Interviewer: Which surface of the target does this nanobody cover?

Designer: A largely hydrophobic patch of helices and loops, plus the C-terminal tail, on a YHS domain-containing protein from Alphaproteobacteria. Every structure and binding outcome here is predicted, not measured.

Interviewer: The target sequence is: MNMFKTVVSAAFVSVGLATSALAAGVEINASSTGLALQGYDPVAYFTEGAPTKGDWQITTTYDDATYRFASKEHKELFEADPQAYLPAYGGYCAFGAAMGFKFDGDPSYWRIVDDKLYLNLSQSIQQRWEGDIPGFITQADGNWTNIALEDPAALLGQ

The starting binder is: QVQLVESGGGLVQTGGSLRLSCAASGRTDDIIRVGWFRQAPGKEREFVSSIILLADLTFYANSVKGRFTISRDNAKNTVYLQMNSLKAEDTAVYYCAARVTPGRRGRDPSSYSYWGQGTQVTVSS

Computed backbone of the complex, before any changes:
Amino acid sequence: MNMFKTVVSAAFVSVGLATSALAAGVEINASSTGLALQGYDPVAYFTEGAPTKGDWQITTTYDDATYRFASKEHKELFEADPQAYLPAYGGYCAFGAAMGFKFDGDPSYWRIVDDKLYLNLSQSIQQRWEGDIPGFITQADGNWTNIALEDPAALLGQ
Amino acid sequence: QVQLVESGGGLVQTGGSLRLSCAASGRTDDIIRVGWFRQAPGKEREFVSSIILLADLTFYANSVKGRFTISRDNAKNTVYLQMNSLKAEDTAVYYCAARVTPGRRGRDPSSYSYWGQGTQVTVSS
Repeated sequence: MNMFKTVVSAAFVSVGLATSALAAGVEINASSTGLALQGYDPVAYFTEGAPTKGDWQITTTYDDATYRFASKEHKELFEADPQAYLPAYGGYCAFGAAMGFKFDGDPSYWRIVDDKLYLNLSQSIQQRWEGDIPGFITQADGNWTNIALEDPAALLGQ
Repeated sequence: QVQLVESGGGLVQTGGSLRLSCAASGRTDDIIRVGWFRQAPGKEREFVSSIILLADLTFYANSVKGRFTISRDNAKNTVYLQMNSLKAEDTAVYYCAARVTPGRRGRDPSSYSYWGQGTQVTVSS
């Protein structure tokens, strides 16, 4: 039983549950203008094996975030199956998600594991994450159900 | 288990500086956040500063912002509190604390699992 409509009750987690926050900037790591992945091409990690900047003129919007692509072919691949190319945890740091935070994933610190793209915030964090990839993925997956819709700033505990 | 040891306290005149150290040992990789707290006689323990180690993201109480700087040395498993422009109101026992779980309430002492024994800072006129 829930009181998301006009009902107010003693169970006060109030209005935030039925009204999804805008995905860009909350569930998806995006700039204030909605740009995901700092403009890096999510498809290029899979086709080129390298972080590749997208062209500002070759874009699509998915879940209110803007993705850039290095080519029209990459844009078409993404549009045909976005879930094949989207980074885990909305493009936030994978190690950070395992620790209960939503820090920016850095497009330069990436790895594909079981056909899924993961980003980390720095070289040292990438190295720590690589020390137990299955363990940190399990922990981040568990945390994600609780933090996906939380404002990144709220998770800092200040 | 995590152990914390503070050092660097002492007597200093108003306007002076001190650097506190918090040396961590044991399962230091489990530490998510380190906080500095202080307690003056007759007052409750209050938040001073903290750092989220993952991102070197720092936080300060309004009363110390601009005067105190928290930092760390990963190689030594040590967190520092540089205290400048000290005032009489900064006189207290300073504690470092470590949090090994994710979550909110980073300013709340009850959310920290491990504590040092404290170091006295006395600021005289």

Numbering is sequential along each chain, with no antibody scheme. Substitutions are always in the binder, and each variant is compared with the parent sequence, the best so far. Can L54K, A55R and R104Y together out-bind it in the prediction?

Designer: In CDR2, L54 nestles among target F95, M99, F103, L121 and I125, and A55 touches target F103. In CDR3, R104 forms a salt bridge with target E150. The variant is predicted to fall far short, with no reliable pose. Burying lysine's charge is a plausible cause, though it isn't tested alone.

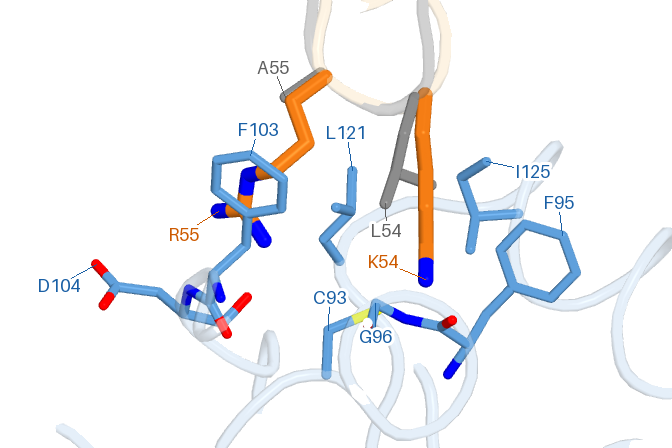
L54K and A55R overlaid on the earlier pose near target F95, F103 and I125, with old side chains gray, new ones orange and target residues blue. Here and below, any dashes link polar atoms that lie close in one sampled model; only those that persist from model to model count as bonds in the text.

Interviewer: Does combining D29F, L54K and R105P gain or lose predicted affinity?

Designer: Besides L54's pocket, this involves D29 in CDR1, which has a backbone hydrogen bond to target R128, and R105, which grazes target G157. It loses heavily, again without a dependable pose. The recurring lysine is suspect, but the other substitutions may contribute.

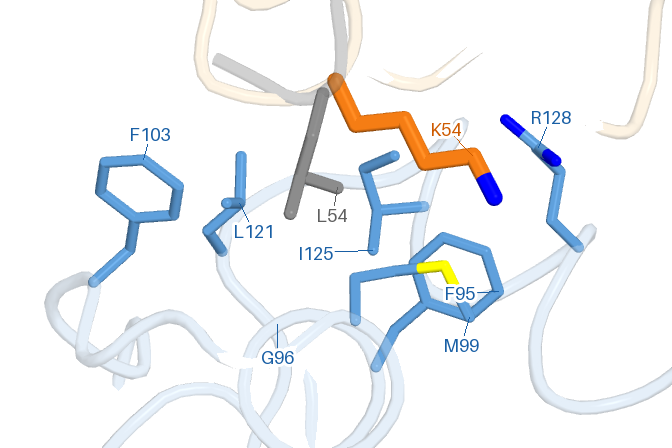
L54K overlaid on the earlier pose near target F95, M99, F103 and L121.

Interviewer: Is modelled binding worse or better with G106F?

Designer: G106 hydrogen-bonds to target G157, backbone to backbone. Much worse, most likely, and no convincing complex emerges. Such a close approach may need glycine's small size or flexibility.

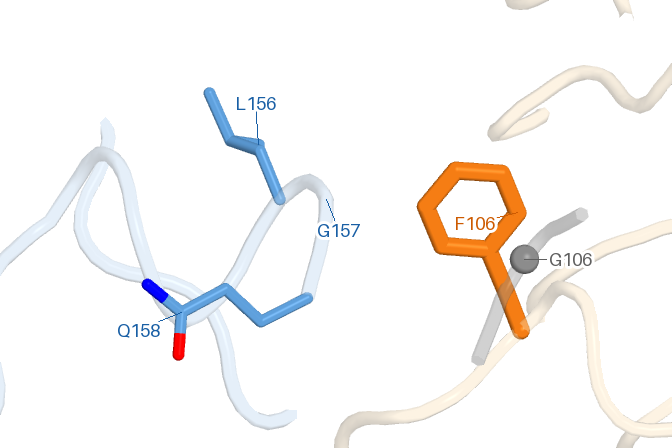
G106F beside target L156, G157 and Q158.

Interviewer: Can D29N, D30Y and A55I be expected to beat the parent sequence?

Designer: D29 bonds to target R128, D30 has no lasting contact, and A55 touches target F103. Yes, they are predicted to, and all three carry forward. Y30 hydrogen-bonds to target D132 and lies against F136 and Q139. I55 still meets target F103, while N29 makes only glancing contacts. The tyrosine's added interface may explain the gain, but the credit is shared.

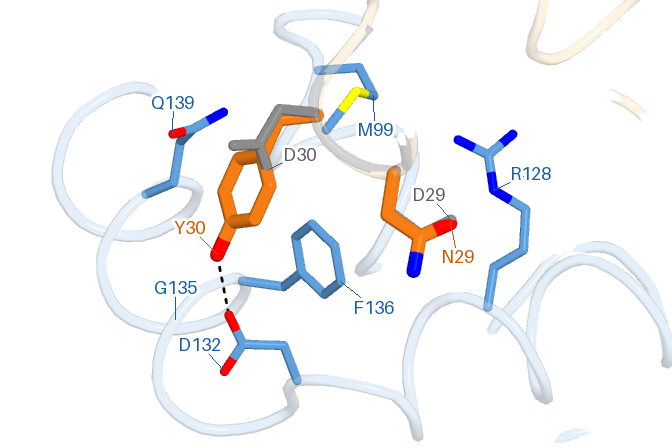
D30Y and D29N near target R128, D132, F136 and Q139, with the old binder overlaid on the new pose.

Interviewer: Tell me whether I32L gains or loses computed affinity.

Designer: I32, in CDR1, rests on target M99 and F101. The loss is large, and the pose becomes uncertain. Leucine is equally hydrophobic, so branching and shape probably matter here.

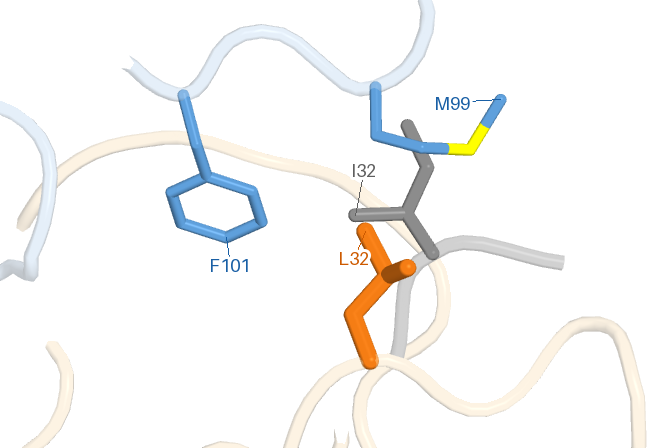
I32L beside target M99 and F101.

Interviewer: Does L54I make predicted binding worse or better?

Designer: L54 occupies the pocket around target F95 and F103. Better, most likely, so I54 joins the parent sequence. It trades target M99 for F101 and keeps F95, F103, L121 and I125. Branching nearer the backbone seems to fit this pocket more snugly.

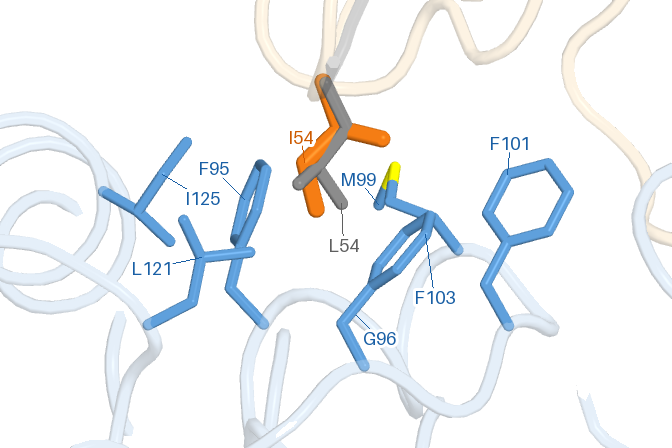
L54I among target F95, M99, F101, F103, L121 and I125.

Interviewer: Can I32N, L57I and F59Y come out ahead in the prediction?

Designer: I32 sits on target M99 and F101, while in CDR2, L57 meets target L156 and F59 meets target Q158. No, the variant falls short. I57 keeps its contact, and N32 and Y59 add hydrogen bonds to the backbone of target M99 and L156, respectively. Those bonds may not repay putting polar asparagine on a greasy surface, though its effect isn't isolated.

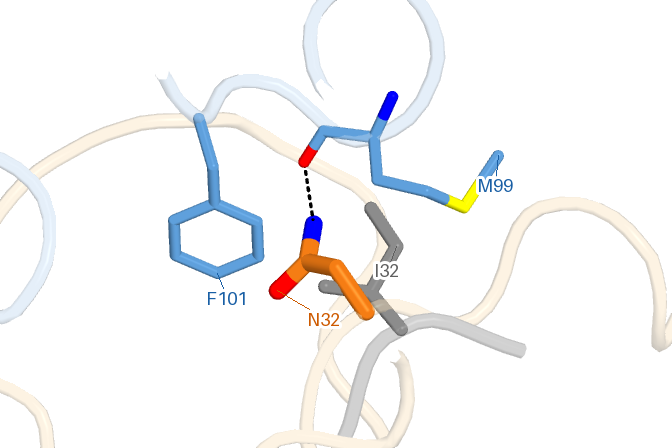
I32N beside target M99 and F101.

Interviewer: Is affinity expected to rise or fall with I52M, I54W and R105N?

Designer: I52 leans on target F101, I54 fills the pocket, and R105 skims target G157 and Q158. It is expected to fall sharply, with no trustworthy pose. Tryptophan may be too bulky for the pocket, although any of the three could contribute.

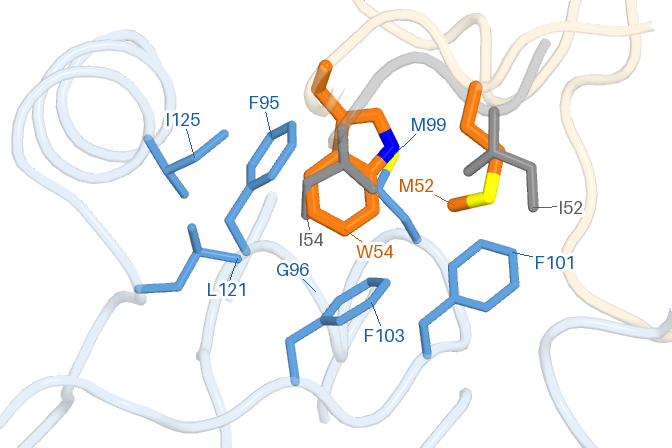
I54W and I52M near target F95, F101, F103 and I125.

Interviewer: What about R33K, I55Y and L57R: worse or better modelled binding?

Designer: R33 brushes target L156 and G157, I55 touches target F103, and L57 touches target L156. Far worse, most likely. K33 bonds to the backbone of target Q158 and Y55 reaches target F103 and L156, but R57 finds no stable partner and I54 loses target I125. The changes may unsettle CDR2's hydrophobic fit.

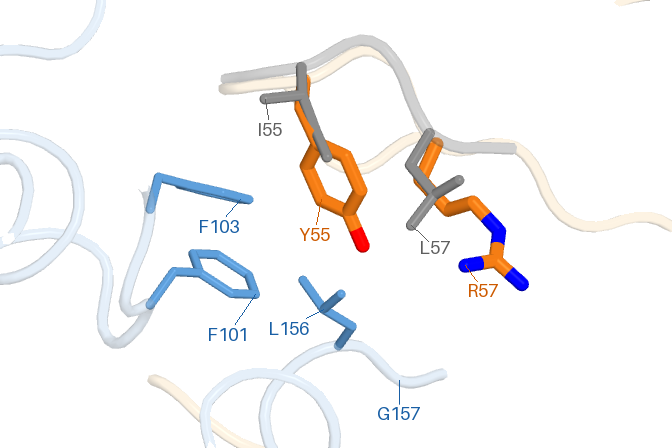
I55Y and L57R near target F101, F103 and L156.

Interviewer: Can L57V alone out-bind the parent sequence, as modelled?

Designer: L57 rests against target L156. No, the variant is predicted to be weaker. V57 loses that contact, probably because it is too short, and new contacts from its neighbours apparently don't compensate.

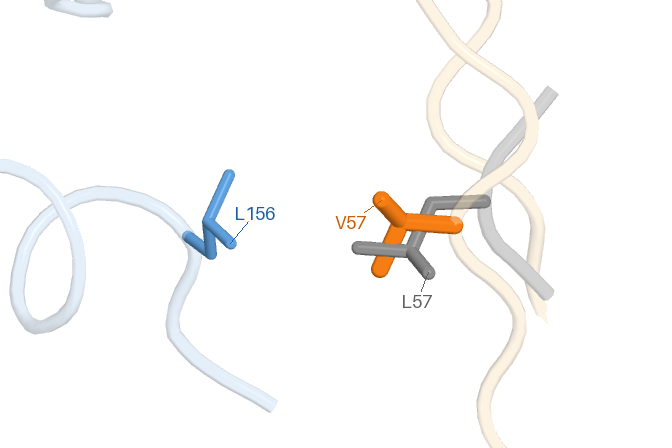
L57V beside target L156.

Interviewer: Does I54Y gain or lose predicted affinity?

Designer: I54 contacts target F95, F101, F103, L121 and I125. The variant loses a great deal. Y54 keeps all those partners and adds target G96 and M99, so lost contacts don't explain it. The ring may crowd the pocket, or its hydroxyl may be poorly accommodated.

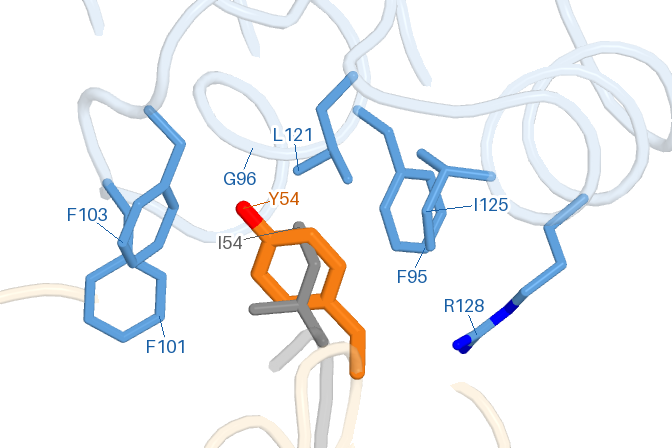
I54Y among target F95, G96, F101, F103, L121 and I125.

Interviewer: And is computed binding worse or better with R104Y alone?

Designer: R104 pairs with target E150, and both lies against target A154 and bonds to its backbone. Much worse, most likely. Y104 hydrogen-bonds to target E150 and touches A154 and L155, but the salt bridge and backbone bond are gone. A rigid, neutral ring seems a poor replacement for flexible, charged arginine.

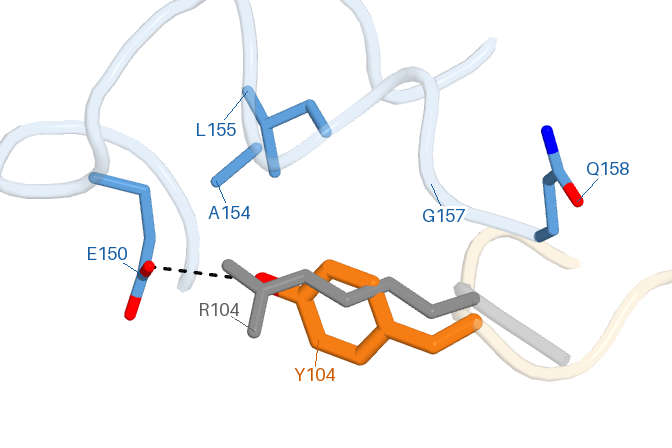
R104Y near target E150, A154 and L155.

Interviewer: Can I31K, R104F and R107T improve on the parent sequence's predicted binding?

Designer: I31 grazes target M99, R104 holds target E150 and A154, and R107 lies on target Q158. No, they fall well short, leaving no credible pose. That fits a dislike of aromatics at binder position 104, without clearing the other substitutions.

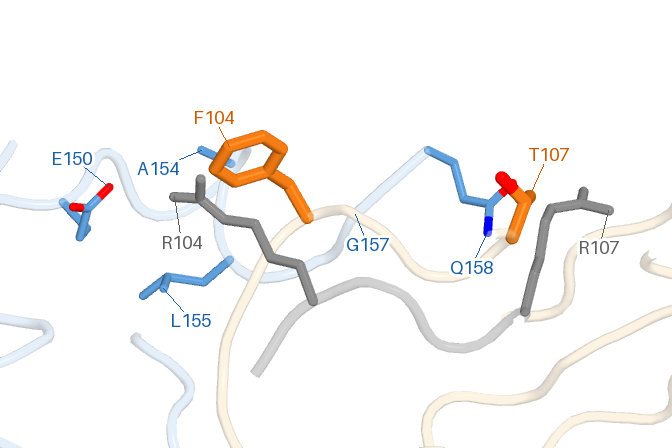
R104F and R107T near target E150, A154 and Q158.

Interviewer: Tell me whether I31M, L57M and R107G gain or lose modelled affinity.

Designer: I31 skims target M99, L57 meets target L156, and R107 meets target Q158. The variant gains and becomes the parent sequence. M31 and M57 keep similar contacts, and G107 only brushes target Q158, which now engages binder F47 and S50. Binder R33 bonds to the backbone of target G157, while R104 loses its salt bridge, so that bridge appears dispensable. Removing R107's bulk may let the tail settle closer, but no substitution can be credited alone.

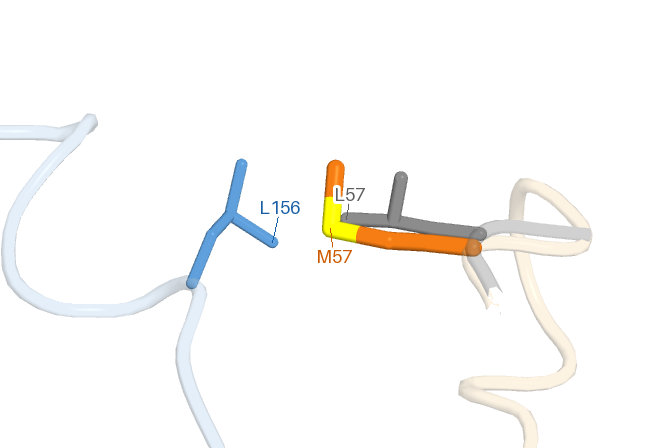
L57M beside target L156.

Interviewer: Is predicted binding worse or better with R99T?

Designer: Binder R99, in CDR3, has no persistent target contact. Most likely neither, so the parent sequence stays. T99 makes none either, and although other contacts shuffle, this side chain probably contributes little.

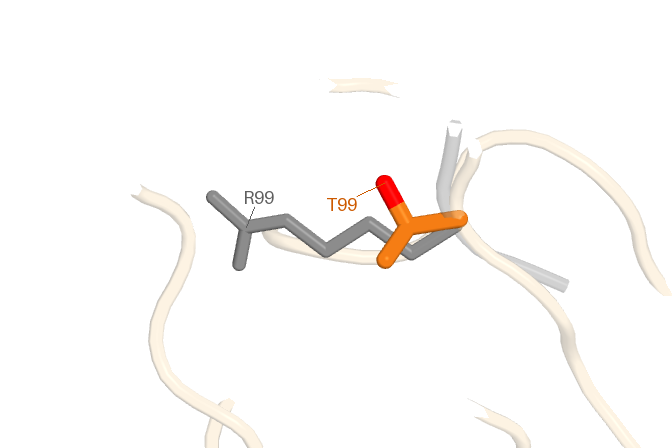
R99T, with no target residue close enough to draw.

Interviewer: Can N29S, Y30S and G107K out-bind the parent sequence in the prediction?

Designer: N29 touches target F136, Y30 engages target D132, F136 and Q139, and G107 grazes target Q158. No, they fall far short. Neither serine holds a contact. K107 lies against target Q158, which loses binder F47 and S50, and R104's salt bridge returns. Stripping CDR1's contacts and crowding the tail could both be responsible.

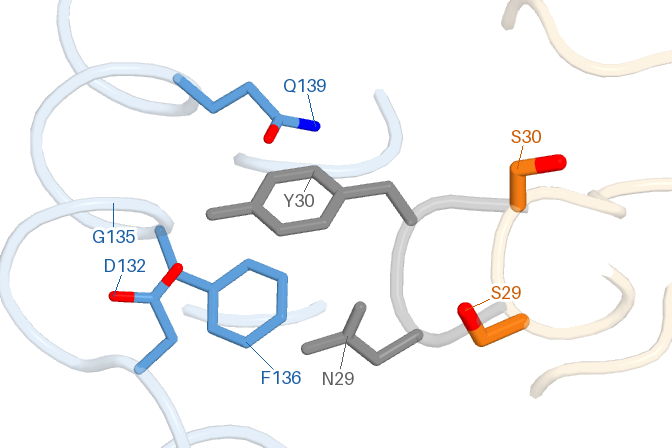
Y30S and N29S near target D132, F136 and Q139.

Interviewer: Which design is best overall?

Designer: The one carrying D29N, D30Y, I31M, L54I, A55I, L57M and R107G. It is predicted to bind far better than the start, with a confidently modelled interface.

Its sequence is: QVQLVESGGGLVQTGGSLRLSCAASGRTNYMIRVGWFRQAPGKEREFVSSIILIIDMTFYANSVKGRFTISRDNAKNTVYLQMNSLKAEDTAVYYCAARVTPGRRGGDPSSYSYWGQGTQVTVSS

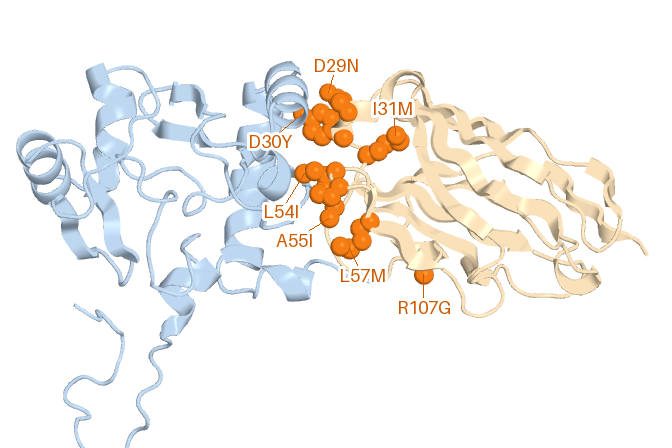
The final complex, with the target pale blue, the binder pale orange and side chains that differ from the start as orange spheres.

Interviewer: What does this target want from a binder?

Designer: The predictions favor well-fitted aliphatic side chains on the hydrophobic patch: I54 in the pocket around target F95 and F103, I32 on target M99 and F101, and a residue at binder position 57 long enough to reach target L156. They favor R104 and G106 along the tail. With less certainty, because these arrive alongside other substitutions, they favor Y30 against target D132 and F136, I55 on target F103, and glycine at binder position 107.

On the binder, they argue against aromatics at 54, 104 and 106, leucine at 32, valine at 57, and probably charge at 54. Extra contacts alone don't ensure stronger predicted binding.